Target, a putative monooxygenase from Desulfovibrionales (possibly one domain of it): MAKTYVTAVIMAKDGCEAALEKELRKVIPEVRAEAGCLRYDLHRSGYGNTFLFYEIWESPAHLEAHGRSAHMAAMREATADLQACPTEVNLWDAVDAA

Starting design, a 79-residue minibinder: GFLFGRSAEELLALVDEAHRNAEDPEVVERVMRELAESVAPEIRGRVRRQFAQILAAKDEDAREFLFDQARRFVERAGG

Predicted starting complex, target first:
Amino acid sequence: MAKTYVTAVIMAKDGCEAALEKELRKVIPEVRAEAGCLRYDLHRSGYGNTFLFYEIWESPAHLEAHGRSAHMAAMREATADLQACPTEVNLWDAVDAA
Amino acid sequence: GFLFGRSAEELLALVDEAHRNAEDPEVVERVMRELAESVAPEIRGRVRRQFAQILAAKDEDAREFLFDQARRFVERAGG
Repeated sequence: MAKTYVTAVIMAKDGCEAALEKELRKVIPEVRAEAGCLRYDLHRSGYGNTFLFYEIWESPAHLEAHGRSAHMAAMREATADLQACPTEVNLWDAVDAA
Repeated sequence: GFLFGRSAEELLALVDEAHRNAEDPEVVERVMRELAESVAPEIRGRVRRQFAQILAAKDEDAREFLFDQARRFVERAGG
């Protein structure tokens, strides 16, 4: 089974940037402890309103289980009113990855 | 919200129809078009990319994940 590469783009409402970052940071230790989580890194676009999770999962099955986890459900609930628009999730194949 | 013309409930039913018929690309493409037409212009591209990934998915678990993401997208777009 091939690794699954993921980007999740999350945009804060105006004035909600710090609050959104705080909530996104809370989930990181729990996600990194999940089976099959090989990478889960949070980025922010130049102190703007856009955040990026770059993720690598051991398999699509591990990614699917992650999506159903209680801590992800809690994170979605905590961030619902902080986001300017729905989260964009994309899956990628590696072309030249270290 | 980002929805117009249809409710989140109606769009979730469409996503469920596509999920039940995931091996029929004509059904999945129709749902994609209807969903794209029912969202604000600034998020239409996200809908199209999301469904392009569903159509291309070969792995059942990846497809399940992608359909779950489509449902969450509709729920968030409605709220």

The site on the target has three parts: a helical surface formed by residues between Pro60 and Asp81, a loop from Gln83 to Thr87, and a strand from Glu88 to Leu91. The binder's third helix meets the strand, while its fourth reaches across all three parts. All the structures here are computed, and each change in binding reflects how a prediction rates that variant's interface, with nothing measured. Each candidate is made from the best design so far, which I call the reference, and is judged against it.

The first candidate is Asp59→Leu, in the binder loop leading into the fourth helix, where the aspartate rests against the target's Pro60. The predicted effect on binding is a large reduction. The variant cannot be placed on the target with confidence, so its contacts offer no explanation. Aspartate often stabilizes the start of a helix, and leucine may be unable to fill that role.

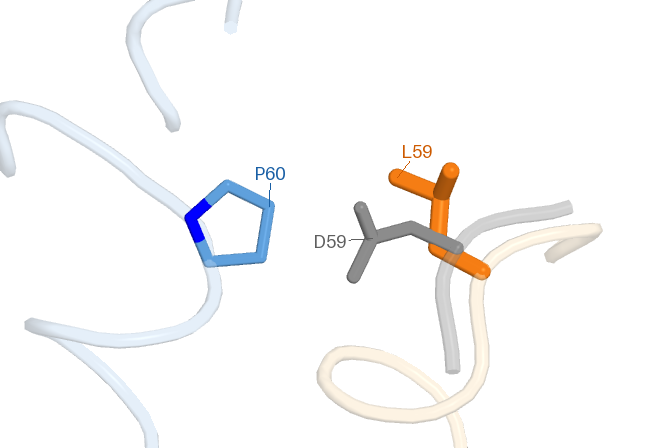
Asp59→Leu near the target's Pro60, overlaid on the reference pose, with the old side chain gray, the new one orange and target residues blue. These views use one predicted model apiece and draw its polar contacts as dashes; some don't hold up in repeat predictions, and the text doesn't count them.

Arg46→Trp changes a third-helix residue that hydrogen-bonds to the backbone of the target's Pro86 and lies against Glu88, forming a salt bridge with it. On this prediction, the substitution would make binding weaker. Tryptophan still touches Glu88 but makes neither polar interaction, which suggests that bulk alone is not enough here.

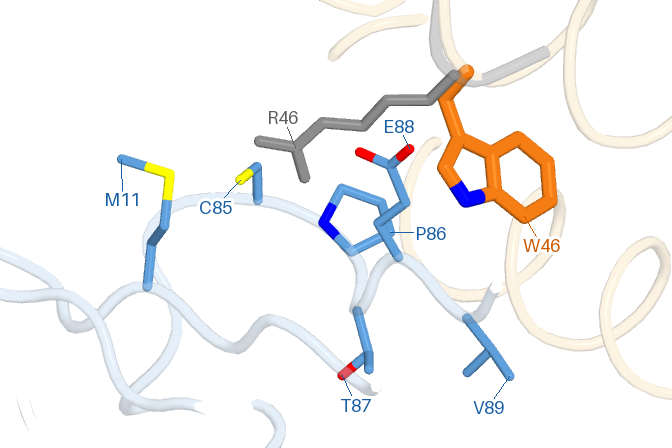
Arg46→Trp with the target's Met11 and Cys85 through Val89.

Gly79→Arg adds a side chain at the binder's C-terminus, where glycine has no consistent contact with the target. It seems favorable to predicted binding, and this candidate becomes the reference. The arginine forms salt bridges with the target's Glu77 and Asp81 and leans on Ala80, so matching an acidic patch is the likely benefit. Elsewhere, binder Ile43 now touches the target's Pro86, binder Arg76 hydrogen-bonds to the target backbone at Ala80 and Gln83, and binder Gln69 loses contact with the target's Val89.

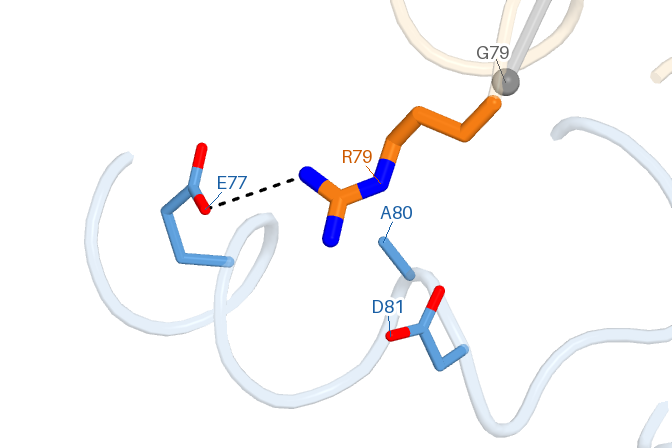
Gly79→Arg with the target's Glu77, Ala80 and Asp81.

Near the binder's other end, Phe2→Ile replaces a loop residue whose ring lies on the target's Cys85 and Pro86. The computed change in binding is a decrease. Isoleucine reaches only Pro86, and binder Ile43 slips off that proline, although binder Gln69 regains the target's Val89. The smaller, branched side chain probably covers this loop less well than a flat ring.

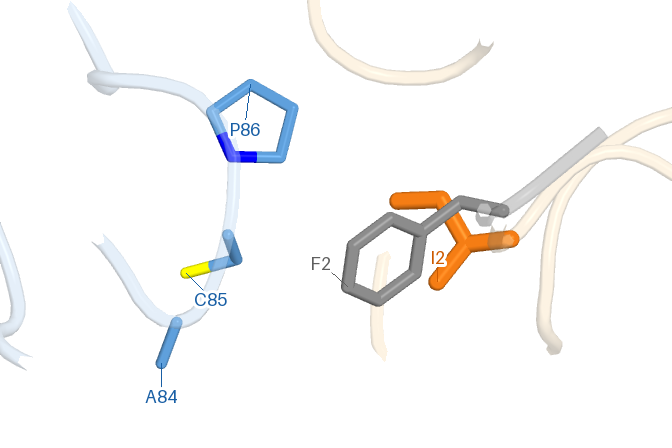
Phe2→Ile with the target's Ala84, Cys85 and Pro86.

Gln53→Val is in the third helix, where glutamine sits against the target's Asn90 and hydrogen-bonds both to it and to the backbone of Leu91. Next to the reference, this variant is predicted to bind far worse. No reliable bound arrangement emerges. Valine is short and has no polar side-chain atoms, so the loss of those bonds to the strand is a plausible cause.

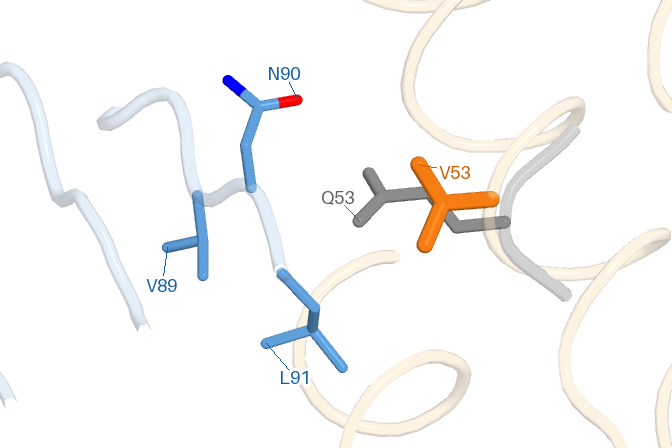
Gln53→Val with the target's Val89, Asn90 and Leu91.

Arg72→Gln alters a fourth-helix residue that presses against the target's Arg76, putting two positive charges close together. Judged against the reference, its modelled effect is neutral, and it is not carried forward. Glutamine keeps the contact and adds a hydrogen bond to that arginine. This looks like better chemistry, but solvent may already soften the repulsion.

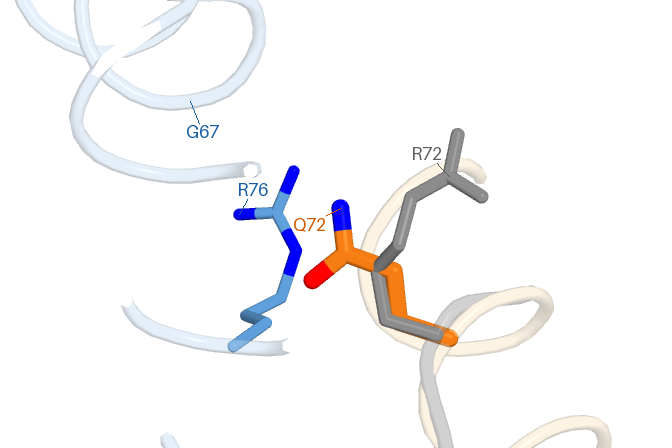
Arg72→Gln with the target's Gly67 and Arg76.

Gln53→Ile puts a branched hydrocarbon in place of the amide bonded to the target's Asn90 and Leu91. By the prediction, it would make binding much weaker. Isoleucine touches Asn90 but forms neither hydrogen bond, and binder Ile43 loses the target's Pro86. Simple contact with the strand apparently cannot replace those bonds.

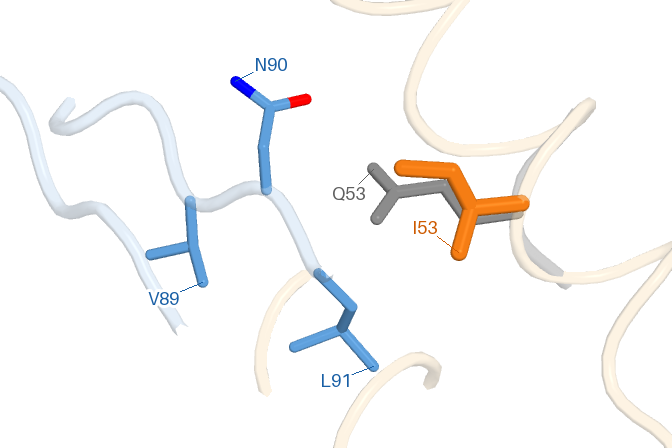
Gln53→Ile with the target's Val89, Asn90 and Leu91.

Gln53→Met exchanges the same glutamine, with its bonds to the target's Asn90 and Leu91, for a flexible side chain of similar length. This appears strongly unfavorable to predicted binding. The binder's position on the target becomes uncertain. Since methionine has the reach but lacks the amide, I infer that the hydrogen bonding is what counts.

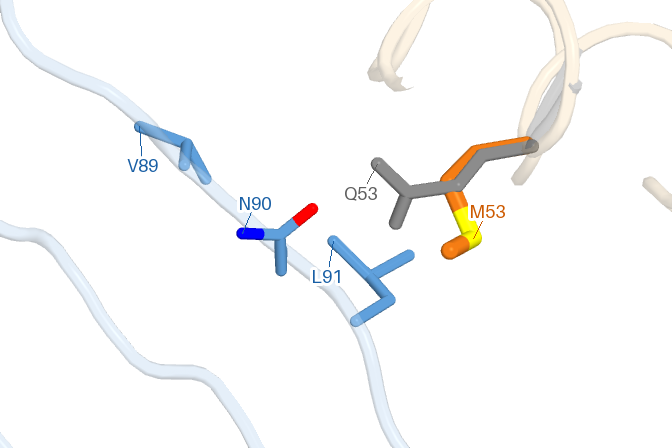
Gln53→Met overlaid on the reference pose, with the target's Val89, Asn90 and Leu91.

Arg76→Phe is in the binder's fourth helix, where the arginine hydrogen-bonds to the target backbone at Ala80 and Gln83 and lies against Ala80 and Pro86. Computed binding increases, so Phe76 joins Arg79 in the reference. The ring gives up the hydrogen bonds and settles among the target's Ala80, Gln83, Cys85 and Pro86. That largely nonpolar surface probably suits an aromatic group better than a charged one.

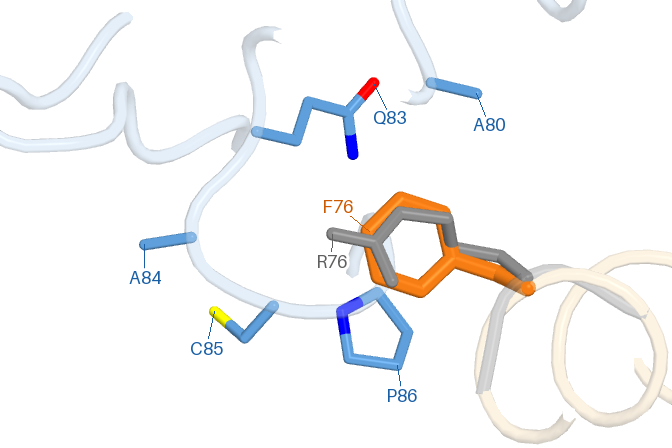
Binder Arg76→Phe with the target's Ala80 and Gln83 through Pro86.

Ile43→Leu moves the branch point of a binder loop residue that touches the target's Pro86. The variant is expected to bind about as well as the reference, which stays unchanged. Leucine keeps the proline contact, so either shape seems to serve. Binder Gln53 loses a hydrogen bond that it makes to the target's Val89 backbone in the current reference, at no evident cost.

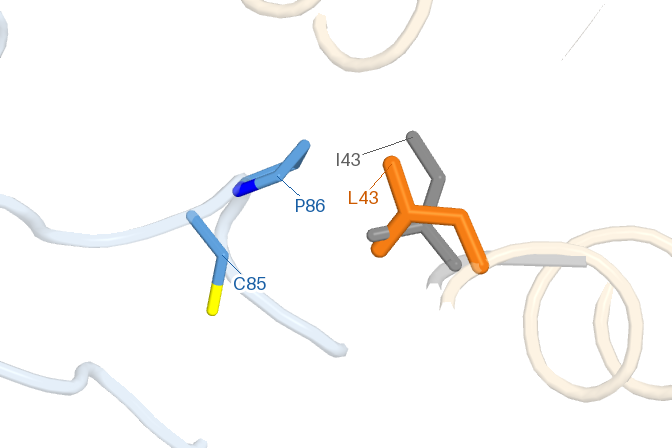
Ile43→Leu with the target's Cys85 and Pro86.

Arg72→Asn puts a short, neutral amide where the binder's arginine meets the like-charged Arg76 of the target. The predicted effect is neutral, and Arg72 stays. Asparagine still touches that arginine. Meanwhile, binder Glu64 gains a salt bridge with the target's Arg68, and binder Asp61 comes close to the target's similarly charged Glu64, changes that may offset each other.

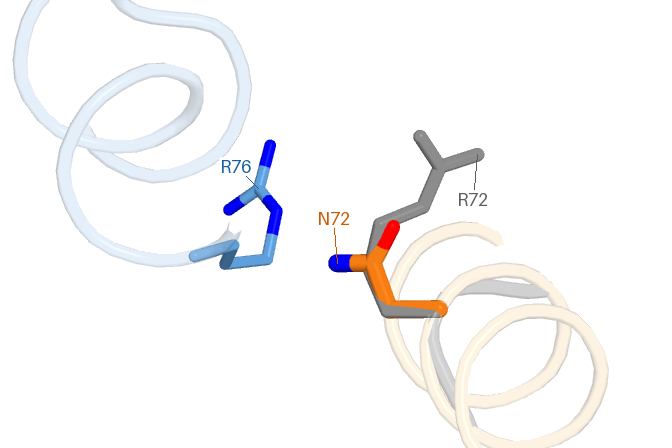
Arg72→Asn with the target's Arg76.

Asp61→Glu lengthens an acidic side chain early in the fourth helix that rests on the target's Pro60 and Ala61. On this prediction, binding would be about the same, so the reference keeps aspartate. Glutamate touches the same residues, and its extra length apparently finds nothing useful.

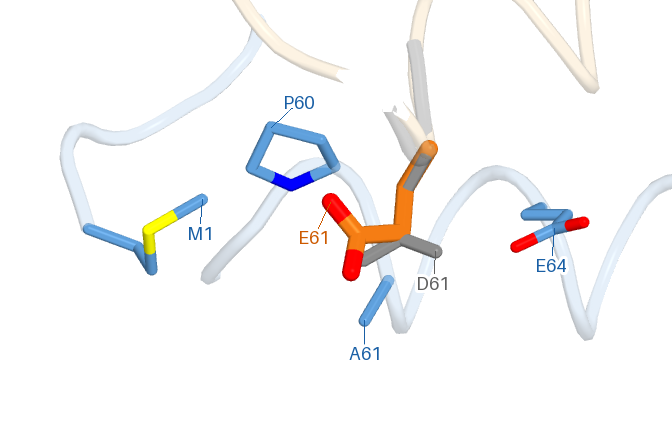
Asp61→Glu with the target's Met1, Pro60, Ala61 and Glu64.

Gln53→Ile is now placed in the reference carrying Phe76, where the glutamine hydrogen-bonds to the target's Asn90 and to the backbone of both Val89 and Leu91. It seems unfavorable to modelled binding, though the drop is less severe than before. Only the nonpolar contact with Asn90 remains, again pointing to the value of the amide.

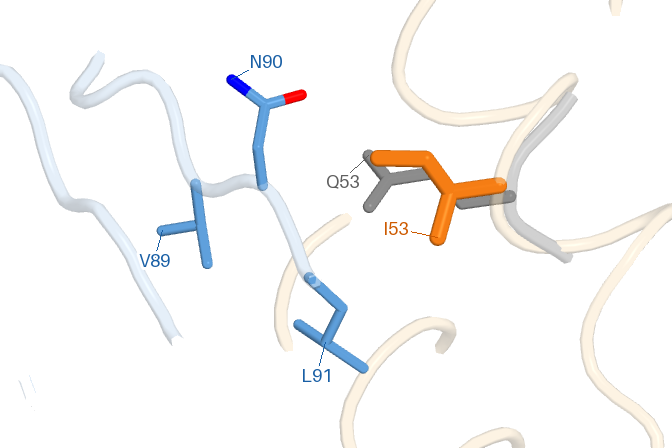
Gln53→Ile beside the target's Val89, Asn90 and Leu91.

Glu64→Asn removes a charge from the binder's fourth helix, at a residue that happens to touch the target's own Glu64. Computed binding shows no clear change, and the substitution is not kept. Asparagine holds the same contact. Binder Ala62 and Gln69 pick up the target's Pro60 and Val89, respectively, while binder Asp61 nears the target's Glu64, so small gains and a repulsion may cancel.

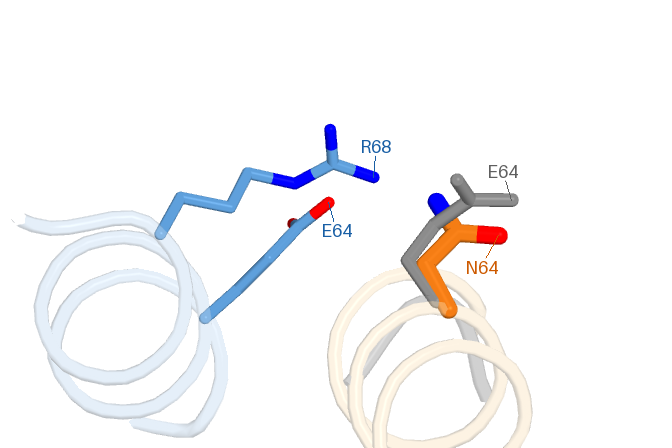
Binder Glu64→Asn with the target's Glu64 and Arg68.

Arg46→Gln replaces the arginine that pairs with the target's Glu88 and hydrogen-bonds to the Pro86 backbone. This variant is predicted to bind better than the reference and takes its place, carrying Phe76 and Arg79 along. Glutamine loses the salt bridge but stays against Glu88 and bonds to the target backbone at both Pro86 and Thr87. Taken with the tryptophan result, this suggests that backbone hydrogen bonds matter more here than charge.

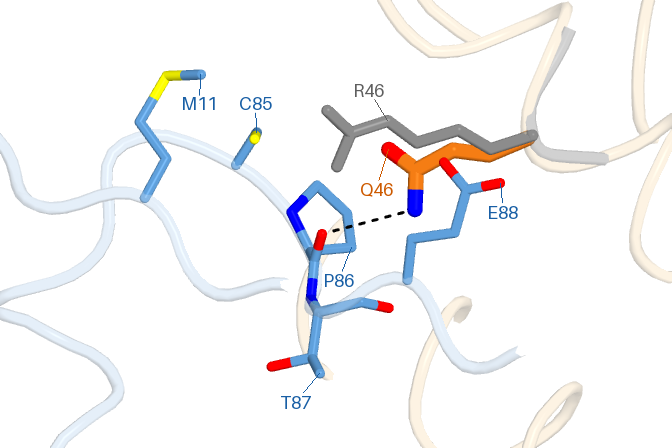
Arg46→Gln with the target's Met11 and Cys85 through Glu88.

Glu64→Asn returns in this new background, where the binder's glutamate still touches the target's Glu64. Its predicted effect is neutral, leaving the reference as it is. Asparagine now only grazes that residue, while binder Asp61 moves near it. Binder Gln69 gains the target's Val89, and binder Phe2 loses Cys85. The contact at position 64 appears to contribute little.

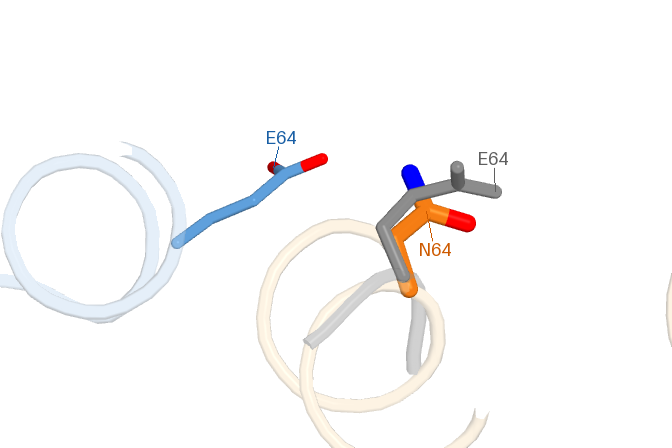
Binder Glu64→Asn with the target's Glu64.

Arg72→Asn is also tried alongside Gln46, replacing the arginine that lies against the target's Arg76. As modelled, it would make binding essentially no different, and it is not adopted. Asparagine preserves the contact, binder Glu64 and Asp68 both gain salt bridges with the target's Arg68, and binder Asp61 approaches the target's Glu64. Rearranging these charges seems to bring no net benefit.

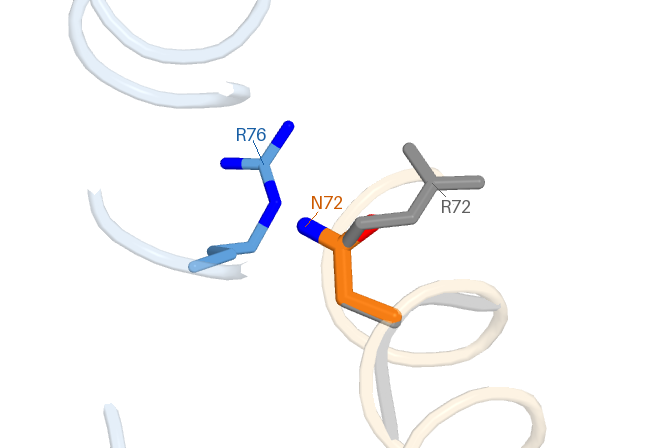
Arg72→Asn beside the target's Arg76.

Phe76→Trp enlarges the binder ring that sits among the target's Ala80, Gln83, Cys85 and Pro86. It seems inconsequential for predicted binding, so phenylalanine stays. Tryptophan keeps those contacts, reaches Ala84 and hydrogen-bonds to the Ala80 backbone. Binder Gln69 gains the target's Val89, but binder Phe2 loses Cys85. Phenylalanine may already collect most of what this patch offers.

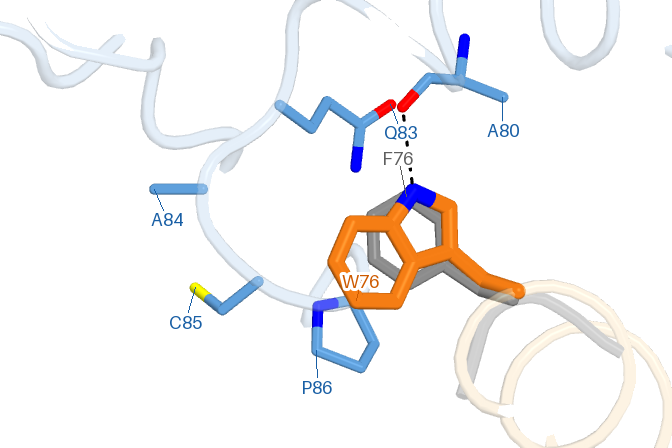
Phe76→Trp with the target's Ala80 and Gln83 through Pro86.

Phe73→Met swaps a fourth-helix ring lying on the target's Pro86 for a flexible nonpolar chain. The computed change in binding is negligible, and the reference stands. Methionine covers the same proline, and binder Gln69 gains contact with the target's Val89. A nonpolar contact seems sufficient here, with or without a ring.

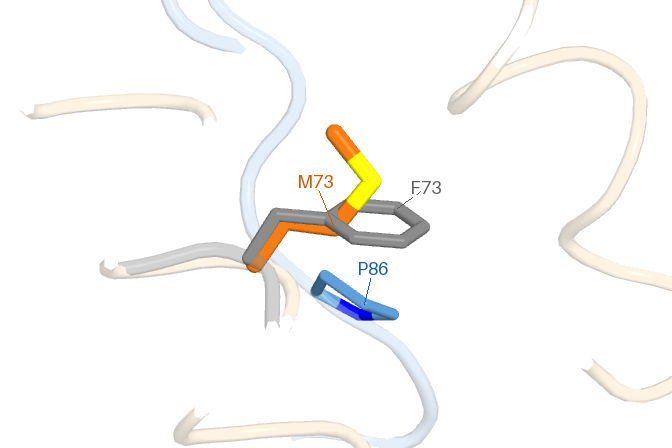
Phe73→Met with the target's Pro86.

The best design of the series combines Arg46→Gln, Arg76→Phe and Gly79→Arg. It is predicted to bind far better than the starting design, and its interface is modelled with confidence.

Final design: GFLFGRSAEELLALVDEAHRNAEDPEVVERVMRELAESVAPEIRGQVRRQFAQILAAKDEDAREFLFDQARRFVEFAGR

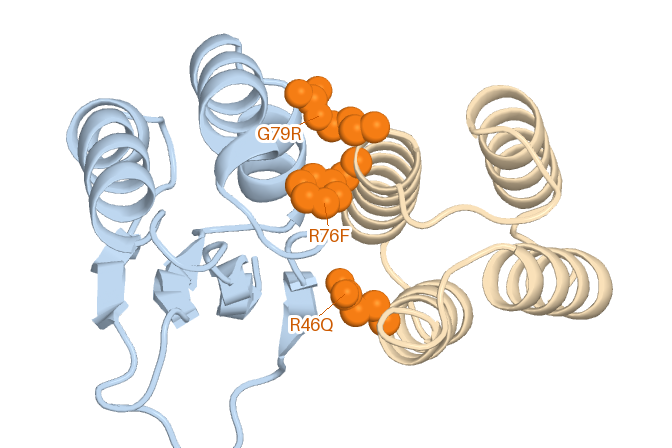
The whole final complex, with the target pale blue, the binder pale orange and the side chains that differ from the start shown as orange spheres.

For a binder to this target, the predictions favor amides that can hydrogen-bond to the backbone of the loop and strand. Binder Gln53 does this at the target's Val89 and Leu91 while also bonding to Asn90, and binder Gln46 does it at Pro86 and Thr87. They also favor an aromatic ring at binder position 76, either phenylalanine or tryptophan, against the target's Ala80, Cys85 and Pro86, with binder Phe2 covering the same loop. At binder position 79 they favor arginine, which faces an acidic patch and pairs with the target's Asp81 in the final model.

The substitutions to avoid, on these predictions, are nonpolar side chains at binder position 53, leucine in place of Asp59, tryptophan at 46 and isoleucine at 2. Binder positions 43 and 73 accept the other nonpolar residues tried, and 61, 64 and 72 accept the polar ones, with no clear reward for removing the like-charge pairing at 72. Binder Phe65 and Leu66 lie against the target's Leu91, and binder Arg49 pairs with Glu88, but none of the three is varied here, so their importance is untested.